Shaping a nanobody against an oak RNase H domain

The surface this nanobody covers is a patch of helix, strand and loop, where charged side chains lie beside hydrophobic ones. It belongs to an RNase H type-1 domain-containing protein from oak (Quercus), and the sequence shown may be just one domain of that protein. All structures and effects on binding described here come from calculation, and none has been measured.

Target sequence: MEDVGLMVTTAWGIWTNRNEVRHGKSRKPASVLVGWTKELLENFVMANHSTRPFKDPVEAIWQPPKPSWYKANTNGAVYTQQKETGIGVVIRDHHGEVVAALSKRIKAPLGAVEVEAKAMEEGVRFAWEMGIRDCLFESDSLTVVNAMQRRIEPPSSIINVINGSLSQLYRFREVNFSHVGRSGNKAAHTLAQFAKSVPDQHAWVEEILDCIEGLVAQDVM

Starting nanobody: QVQLQESGGGLVQAGGSLRLSCAASERLDDFAAMGWFRQGPGKEREFAAAIAGYSGILYYADSVKGRFTISRDNDKNTVYLQMNSLKPDDTAVYYCAAGDSAYFGRRYDPSEVDYWGQGTQVTVSS

Predicted starting complex, target first:
């Protein structure tokens, strides 16, 4: 099963690379294509794990990523009265220090699972923009995490957002996904709520944010 | 083989305005960011402004914030720098820059730039 999945994924990657070269894009080295394809297969195998969501309650606290990796926590918020939504992303290194954060207002009334999927999409794109290539993406939405891990078929309302996010993963060297309880995702939630106060979006790069400073400090205690 | 071509430089009086353009040979969203650095006489190349490829988030050096505006036209693969209220200290060679690495994730550091244009001279007379 795994060998067949790798073969299919590798063939698709090779086809895509030749097609891009034929249309004037640069050719990727074969070692890069194999490495990229192997990582996609590993993510696929992880995503085909049990369809029953289960998480150990002990993982309710935030934990830093392993050395040389970053962890991107994502969360969405619904603003019922404004008929709008917001998303928050906080990216931290293995010391738990914030390297980048995003708070973005969405002028559309997304539902709860839709905004969490959108927050994951924004997290993936934002991490790549920030130059992060080894990243653990973390959400308190088990549905979104299971969908990104390919453990479930995404609900129809988020399938396009999930597939769009998955299509961006080839740009990273290493990617993984994890679920955390709400208490371990407070910094991202606070940024999702903060988006109500911005006209469109706000990003912070290598600076401390007043609204989450205490939460970030608590996460590393 | 990425090519970045600047235009729009020149001589202008203090208080005046110029608009720089940078045409890219590839789509703008193929880069994590595009932007502008500048190098004044006897100085090191320094960051001026940038725009993120996907999010469109704008970044400005403190020295130009409020006076310079960066924008883009994805259909023309072109990034613009509108420079208003120009000062003699703005005199420099302005370089278009693009990156597909940690350009914005750490620092606005010239060493993080993957592609440079040839530069266009801007001279602000008093």
């Amino acid at each position: 099963m795994e060998d067949v999945g790798l073969m299919v994924t590798t063939a698709w990657g090779i086809w895509t690379n030749r097609n891009e070269v034929r249309h004037g894009k640069s050719r990727k080295p074969a070692s890069v294509l194999v490495g990229w394809t192997k990582e996609l297969l590993e993510n696929f195998v992880m995503a085909n794990h049990s369809t029953r969501p289960f998480k150990d309650p002990v993982e309710a606290i935030w934990q830093p990523p392993k050395p040389s990796w970053y962890k991107a926590n994502t969360n969405g918020a619904v603003y019922t009265q404004q008929k709008e939504t917001g998303i928050g992303v906080v990216i931290r290194d293995h010391h738990g220090e914030v390297v980048a954060a995003l708070s973005k207002r969405i002028k559309a009334p997304l539902g709860a699972v839709e905004v969490e999927a959108k927050a994951m999409e924004e997290g993936v794109r934002f991490a790549w923009e920030m130059g992060i290539r080894d990243c653990l993406f973390e959400s308190d939405s088990l549905t979104v995490v299971n969908a990104m891990q390919r453990r479930i078929e995404p609900p129809s309302s988020i399938i396009n957002v999930i597939n769009g996010s998955l299509s961006q993963l080839y740009r990273f060297r290493e990617v993984n996904f994890s679920h955390v309880g709400r208490s371990g995702n407070k910094a991202a939630h606070t940024l999702a709520q903060f988006a109500k106060s911005v006209p469109d979006q706000h990003a912070w790069v290598e600076e401390i944010l007043d609204c989450i400073e205490g939460l970030v400090a608590q996460d590393v205690m | 083989q990425v090519q970045l071509q600047e235009s729009g430089g020149g001589l202008v009086q203090a208080g005046g305005s110029l608009r720089l353009s940078c045409a890219a040979s590839e789509r703008l969203d193929d880069f994590a960011a595009m932007g502008w650095f500048r190098q004044g006489p006897g100085k090191e190349r320094e960051f001026a402004a940038a725009i993120a490829g996907y999010s469109g988030i704008l970044y400005y050096a403190d020295s130009v914030k409020g006076r310079f505006t960066i924008s883009r036209d994805n259909d023309k693969n072109t990034v613009y720098l509108q420079m208003n209220s120009l000062k003699p200290d703005d005199t420099a060679v302005y370089y278009c820059a693009a990156g597909d690495s940690a350009y914005f994730g750490r620092r606005y550091d010239p060493s993080e730039v993957d592609y440079w244009g040839q530069g266009t001279q801007v001279t602000v007379s008093s």

Residues are numbered sequentially along each chain, without an antibody numbering scheme. At the start, the binder's A32 in CDR1 rests against target W128 and E129. In CDR2, Y54 lies on target R125, S55 hydrogen bonds with E129 and Q201, and I57 covers F126, Q201 and A203. CDR3 reaches target G131 and R133. Each mutant is made from the parent sequence, meaning the best design so far, and compared with it. Substitutions are always in the binder.

What happens with R to K at position 27 and R to K at position 106?

Result: Computed binding goes up, and this mutant becomes the parent sequence. Position 27 in CDR1 has no lasting contact with either residue. In CDR3, R106 only grazes target Y70, V99, V205 and E206, whereas K106 lies against V205 and forms a salt bridge with E207. Lysine's flexible chain and charged tip plausibly suit a hydrophobic spot beside an acid, though neither substitution is tested alone.

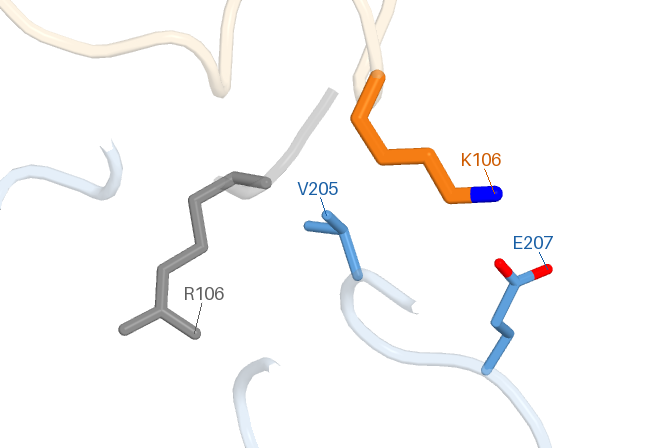
R to K at position 106 near target V205 and E207, with the old side chain gray, the new one orange and target residues blue. Each close-up shows one of several predicted models, with close polar atoms joined by dashes; the discussion ignores those that don't recur across predictions.

How about A to L at position 52 with S to T at position 55?

Result: The pair is predicted to be tolerated, with no clear gain, so the parent sequence stays. In CDR2, L52 rests on target E129 as alanine does. T55 keeps serine's hydrogen bonds to E129 and Q201 and adds packing against E129, while the pose shifts. Retaining the hydroxyl may be what makes this exchange easy.

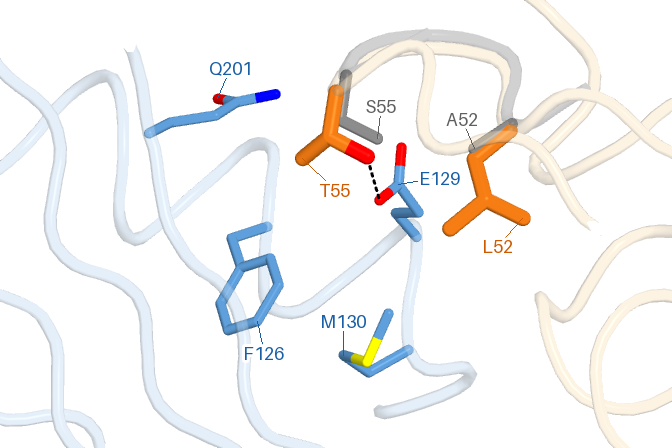
S to T at position 55 and A to L at position 52, with target F126, E129, M130 and Q201.

What comes of Y to W at position 54 and S to E at position 101?

Result: The calculation strongly disfavors this mutant, and it is dropped. In the parent sequence, Y54 hydrogen bonds to target E122 and lies across E122 and R125, while S101 in CDR3 merely brushes E129, M130 and G131. The mutant has no reliable placement, so any explanation is tentative. Tryptophan is bulkier and lacks the hydroxyl, and glutamate could bring a negative charge close to E129.

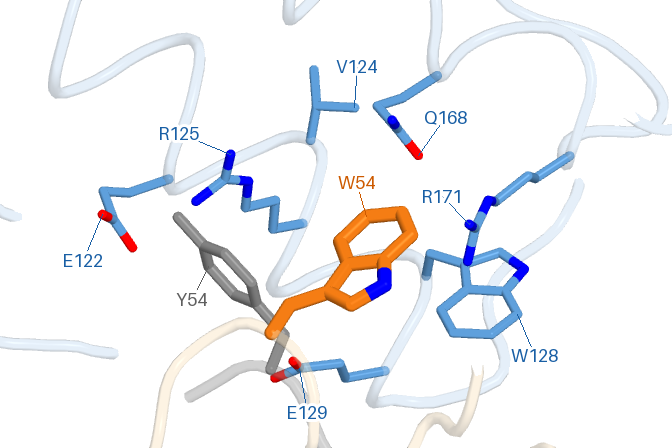
Y to W at position 54, with target residues including E122, R125 and E129.

Next, what of S to D at position 55 with R to W at position 107?

Result: Predicted affinity falls sharply, and the parent sequence is kept. The substitutions remove the S55 hydroxyl that bonds to target E129 and the CDR3 arginine that pairs with target E206. The model cannot place the mutant with confidence, but both changes look unsuited to these acidic partners.

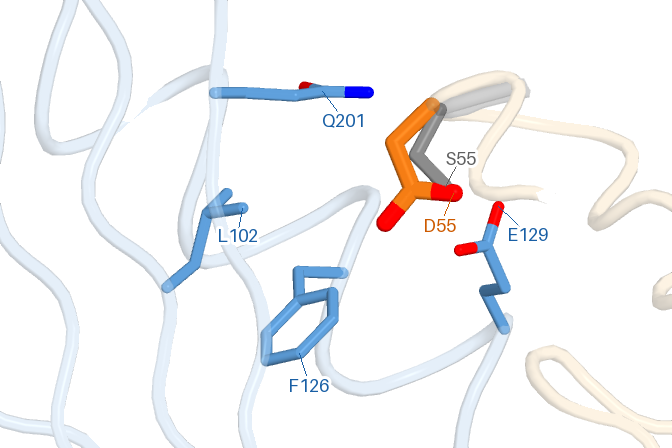
S to D at position 55, laid onto the earlier pose near target L102, F126, E129 and Q201.

What do Y to F at position 54 and R to Q at position 107 do?

Result: They are predicted to weaken binding and are not kept. F54 still lies on target E122 and R125 and retains its backbone hydrogen bond to E129, but it has no hydroxyl for E122. Q107 gives up the salt bridge to E206, and binder K106 comes off V205. Either lost polar interaction could contribute.

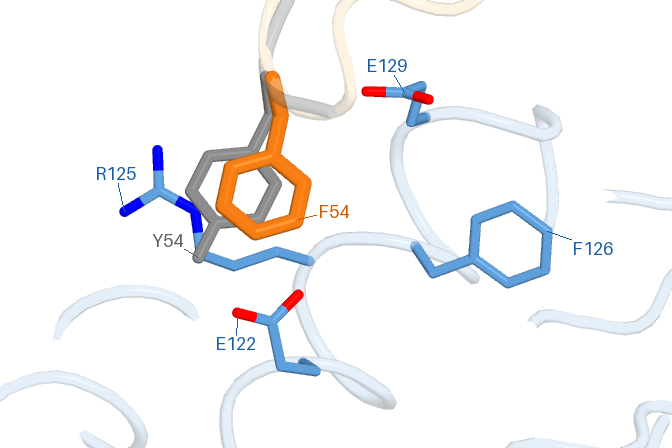
Y to F at position 54, with target E122, R125, F126 and E129.

How does the binder fare with D to P at position 100 and S to I at position 101?

Result: This pair is expected to enhance affinity and enters the parent sequence. P100 trades aspartate's backbone-mediated hydrogen bond with target R133 for packing on G131. Where serine hardly makes contact, I101 rests on target M130, a natural hydrophobic partner, and forms a main-chain hydrogen bond with E129, which binder A102 loses. In the shifted pose, Y54 gains packing on E129 and I57 on Q201, while K106 leaves V205. The benefit may reflect this wider resettling.

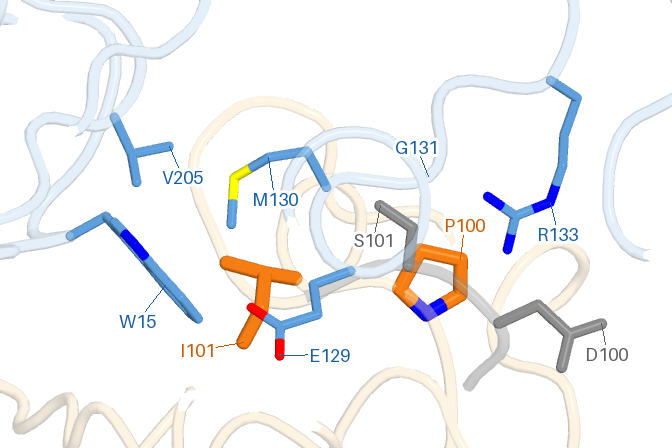
D to P at position 100 and S to I at position 101, with target residues including E129, M130, G131 and R133.

What follows from I to F at position 57 and P to D at position 100?

Result: Computed binding goes down steeply, so the parent sequence stands. The larger F57 moves from target Q201 and A203 to A203 and V205. D100 forms a salt bridge with R133, and binder F104 reaches V99. However, the pose shifts, I101 loses its hold on E129 and M130, and Y54 stops packing on E129. The ring may be displacing the binder, but its effect is not isolated.

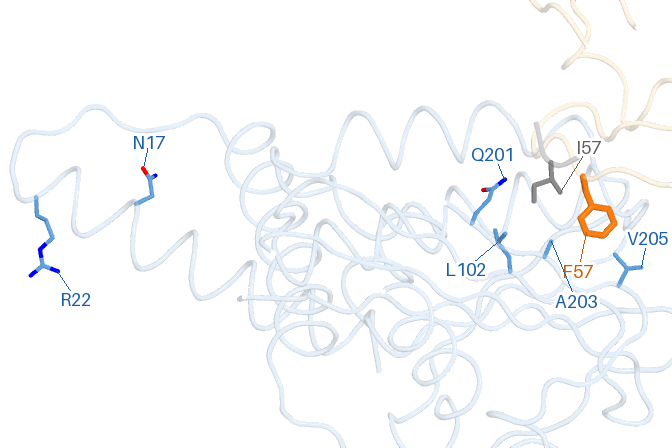
I to F at position 57, with target residues including Q201, A203 and V205.

And G to L at position 53 with I to S at position 101?

Result: The combination is predicted to be very damaging and is set aside. Position 53 in CDR2 only skims target E129 with either residue. S101 hydrogen bonds to the backbone of M130 and G131, replacing isoleucine's packing on M130 and its main-chain bond to E129, which returns to A102. As the pose shifts, P100 leaves G131 for a backbone hydrogen bond with R133. Lost hydrophobic contact may matter, as may replacing a glycine that lets the loop bend freely.

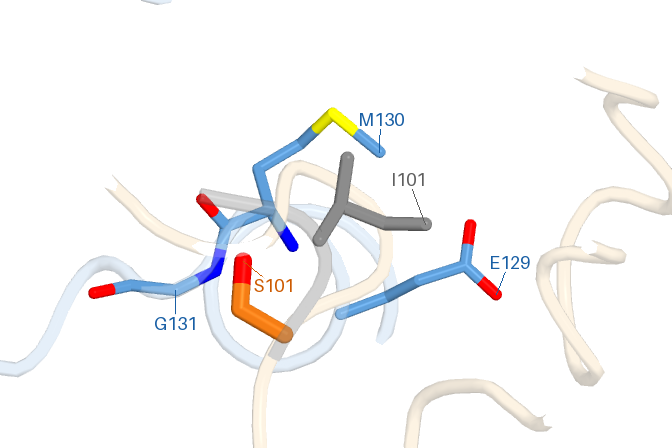
I to S at position 101, with target E129, M130 and G131.

What is the effect of Y to F at position 54 with I to F at position 101?

Result: This mutant is expected to reduce affinity greatly and goes no further. F54 adds packing on target F126 but again forfeits the hydrogen bond to E122. F101 makes no stable contact, and in the shifted pose binder Y103 and F104 take over M130. I57 leaves Q201, and the salt bridge from R107 to E206 breaks. Hydrophobicity alone does not appear sufficient at position 101.

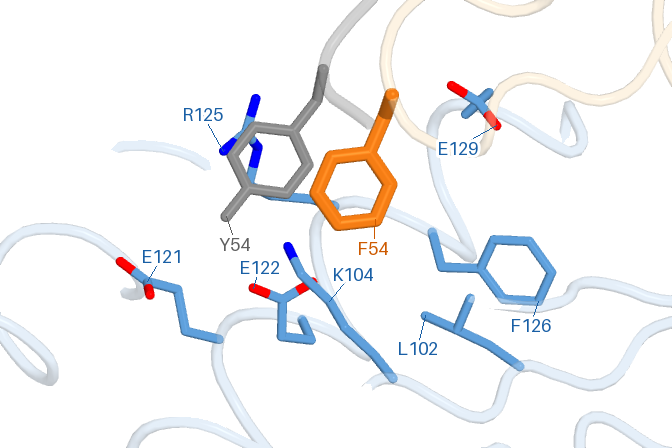
Y to F at position 54, with target residues including E122, R125, F126 and E129.

What about A to L at position 32 and I to S at position 57?

Result: Predicted binding is much weaker, leaving the parent sequence unchanged. No dependable pose emerges. Leucine may crowd the spot where A32 meets target W128 and E129, and serine offers little to replace isoleucine's packing on Q201 and A203.

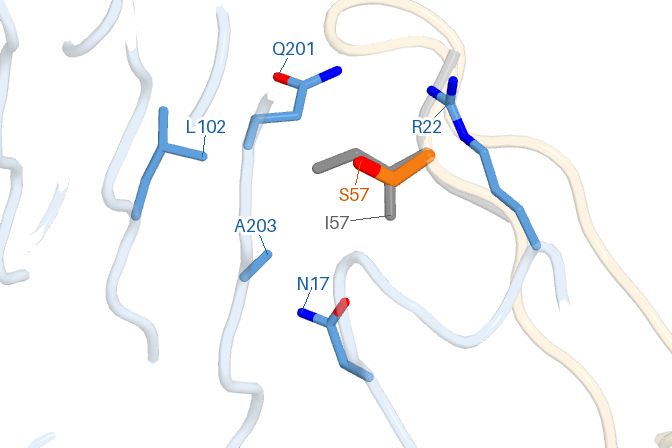
I to S at position 57, laid onto the earlier pose near target residues including L102, Q201 and A203.

How do A to G at position 32 and L to I at position 58 play out?

Result: They are heavily disfavored by the calculation and are discarded. Without alanine's methyl group, G32 scarcely reaches target W128 and E129. Position 58 in CDR2 has no persistent contact either way. The pose shifts, costing Y54 its packing on E129 and R107 its salt bridge to E206. The missing methyl is the more direct explanation, although I58 could alter the loop.

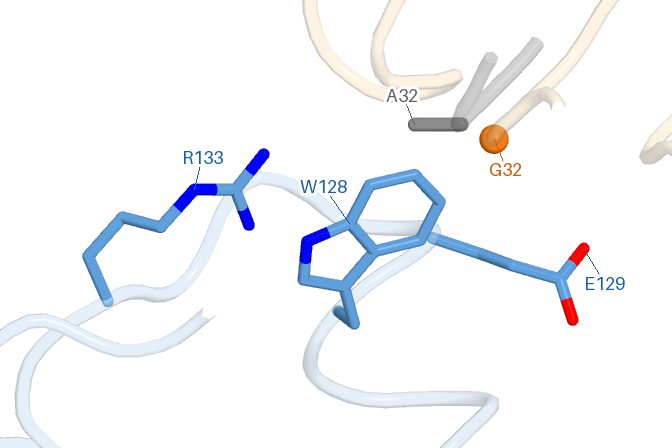
A to G at position 32, with target W128, E129 and R133.

What happens with A to V at position 32 and I to N at position 57?

Result: Computed binding drops a long way, and neither substitution is retained. The pose is too uncertain to read contacts from. Branched valine may be too large against target W128 and E129, while polar asparagine may suit the surface around A203 poorly.

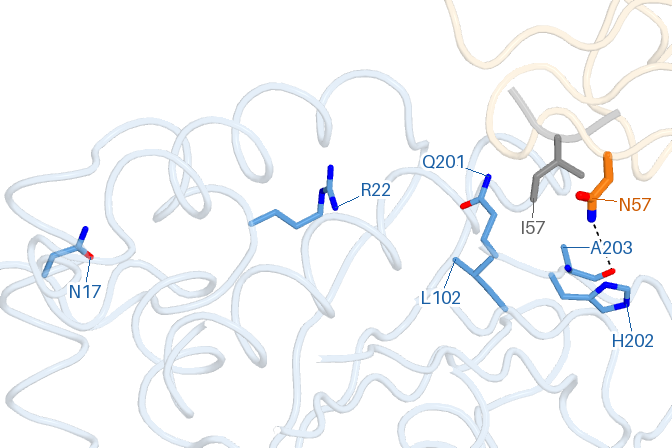
I to N at position 57, with target residues including L102, Q201 and A203.

What comes of A to F at position 32 with I to W at position 101?

Result: The pair is predicted to weaken binding severely, so the parent sequence remains. The nanobody adopts a different pose in which neither ring keeps contact with the target. The packing of A32 on W128 and E129 and of I101 on M130 is gone, suggesting that one or both sites lack room for an aromatic group.

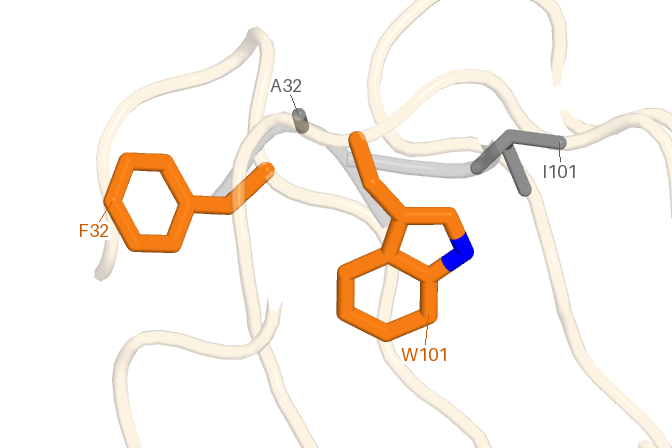
I to W at position 101 and A to F at position 32, with no target residue close enough to be drawn.

How about P to D at position 100 with Y to E at position 103?

Result: This mutant is predicted to be advantageous and becomes the parent sequence. D100 exchanges proline's packing on target G131 for a salt bridge with R133. In CDR3, Y103 has no regular contact and E103 only brushes M130, G131 and E206, so its own contacts explain little. With a shift in pose, binder F104 settles on Y70 and V99, and I57 moves from Q201 to F126. Y54 loses its packing on E129, and I101 its main-chain bond to that residue. The same salt bridge appears in the disfavored mutant carrying F57, so it does not guarantee a gain.

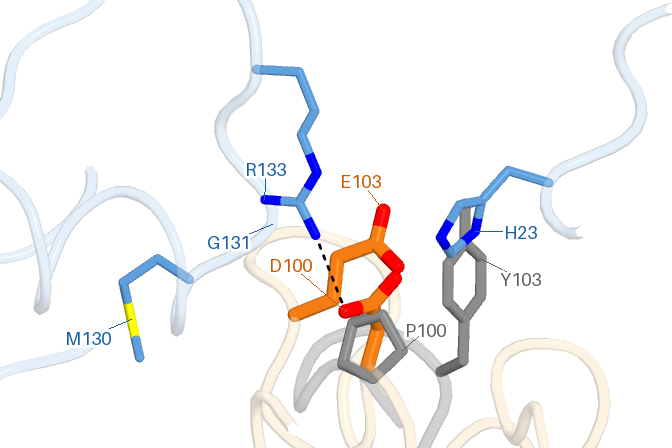
P to D at position 100 and Y to E at position 103, with target H23, M130, G131 and R133.

That last mutant is the best overall, with a confidently modelled interface and predicted binding far stronger than at the start. It carries K27, I101, E103 and K106, with position 100 back at its original aspartate.

Final nanobody: QVQLQESGGGLVQAGGSLRLSCAASEKLDDFAAMGWFRQGPGKEREFAAAIAGYSGILYYADSVKGRFTISRDNDKNTVYLQMNSLKPDDTAVYYCAAGDIAEFGKRYDPSEVDYWGQGTQVTVSS

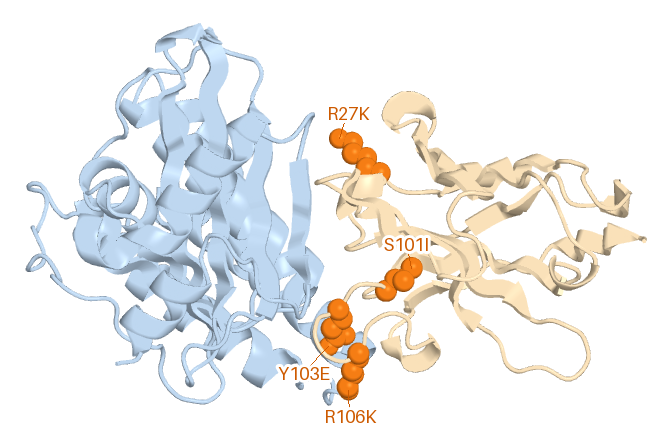
The final complex, with the target pale blue, the binder pale orange and side chains that differ from the start as orange spheres.

What does this target want from a binder? The predictions favor a close fit around its E129, with a small alanine at binder position 32 against W128 and E129, tyrosine at 54 lying on R125 and offering a hydroxyl to E122, and serine or threonine at 55 bonding to E129 and Q201. Isoleucine at 57 covers target F126 and A203. Acidic binder residues D30 and D100 pair with target R171 and R133, while F104 packs on Y70, V99 and E206 and bonds to the M130 backbone, and R107 rests on V205. Isoleucine is also preferred at 101, although it is not among the main final contacts.

The calculations argue against making position 32 larger or smaller, polar or aromatic residues at 57, aromatic rings at 101, an acid at 55, and giving up Y54 or R107. Since every substitution is tested with a partner, these are inferred preferences, best supported where several different mutants agree.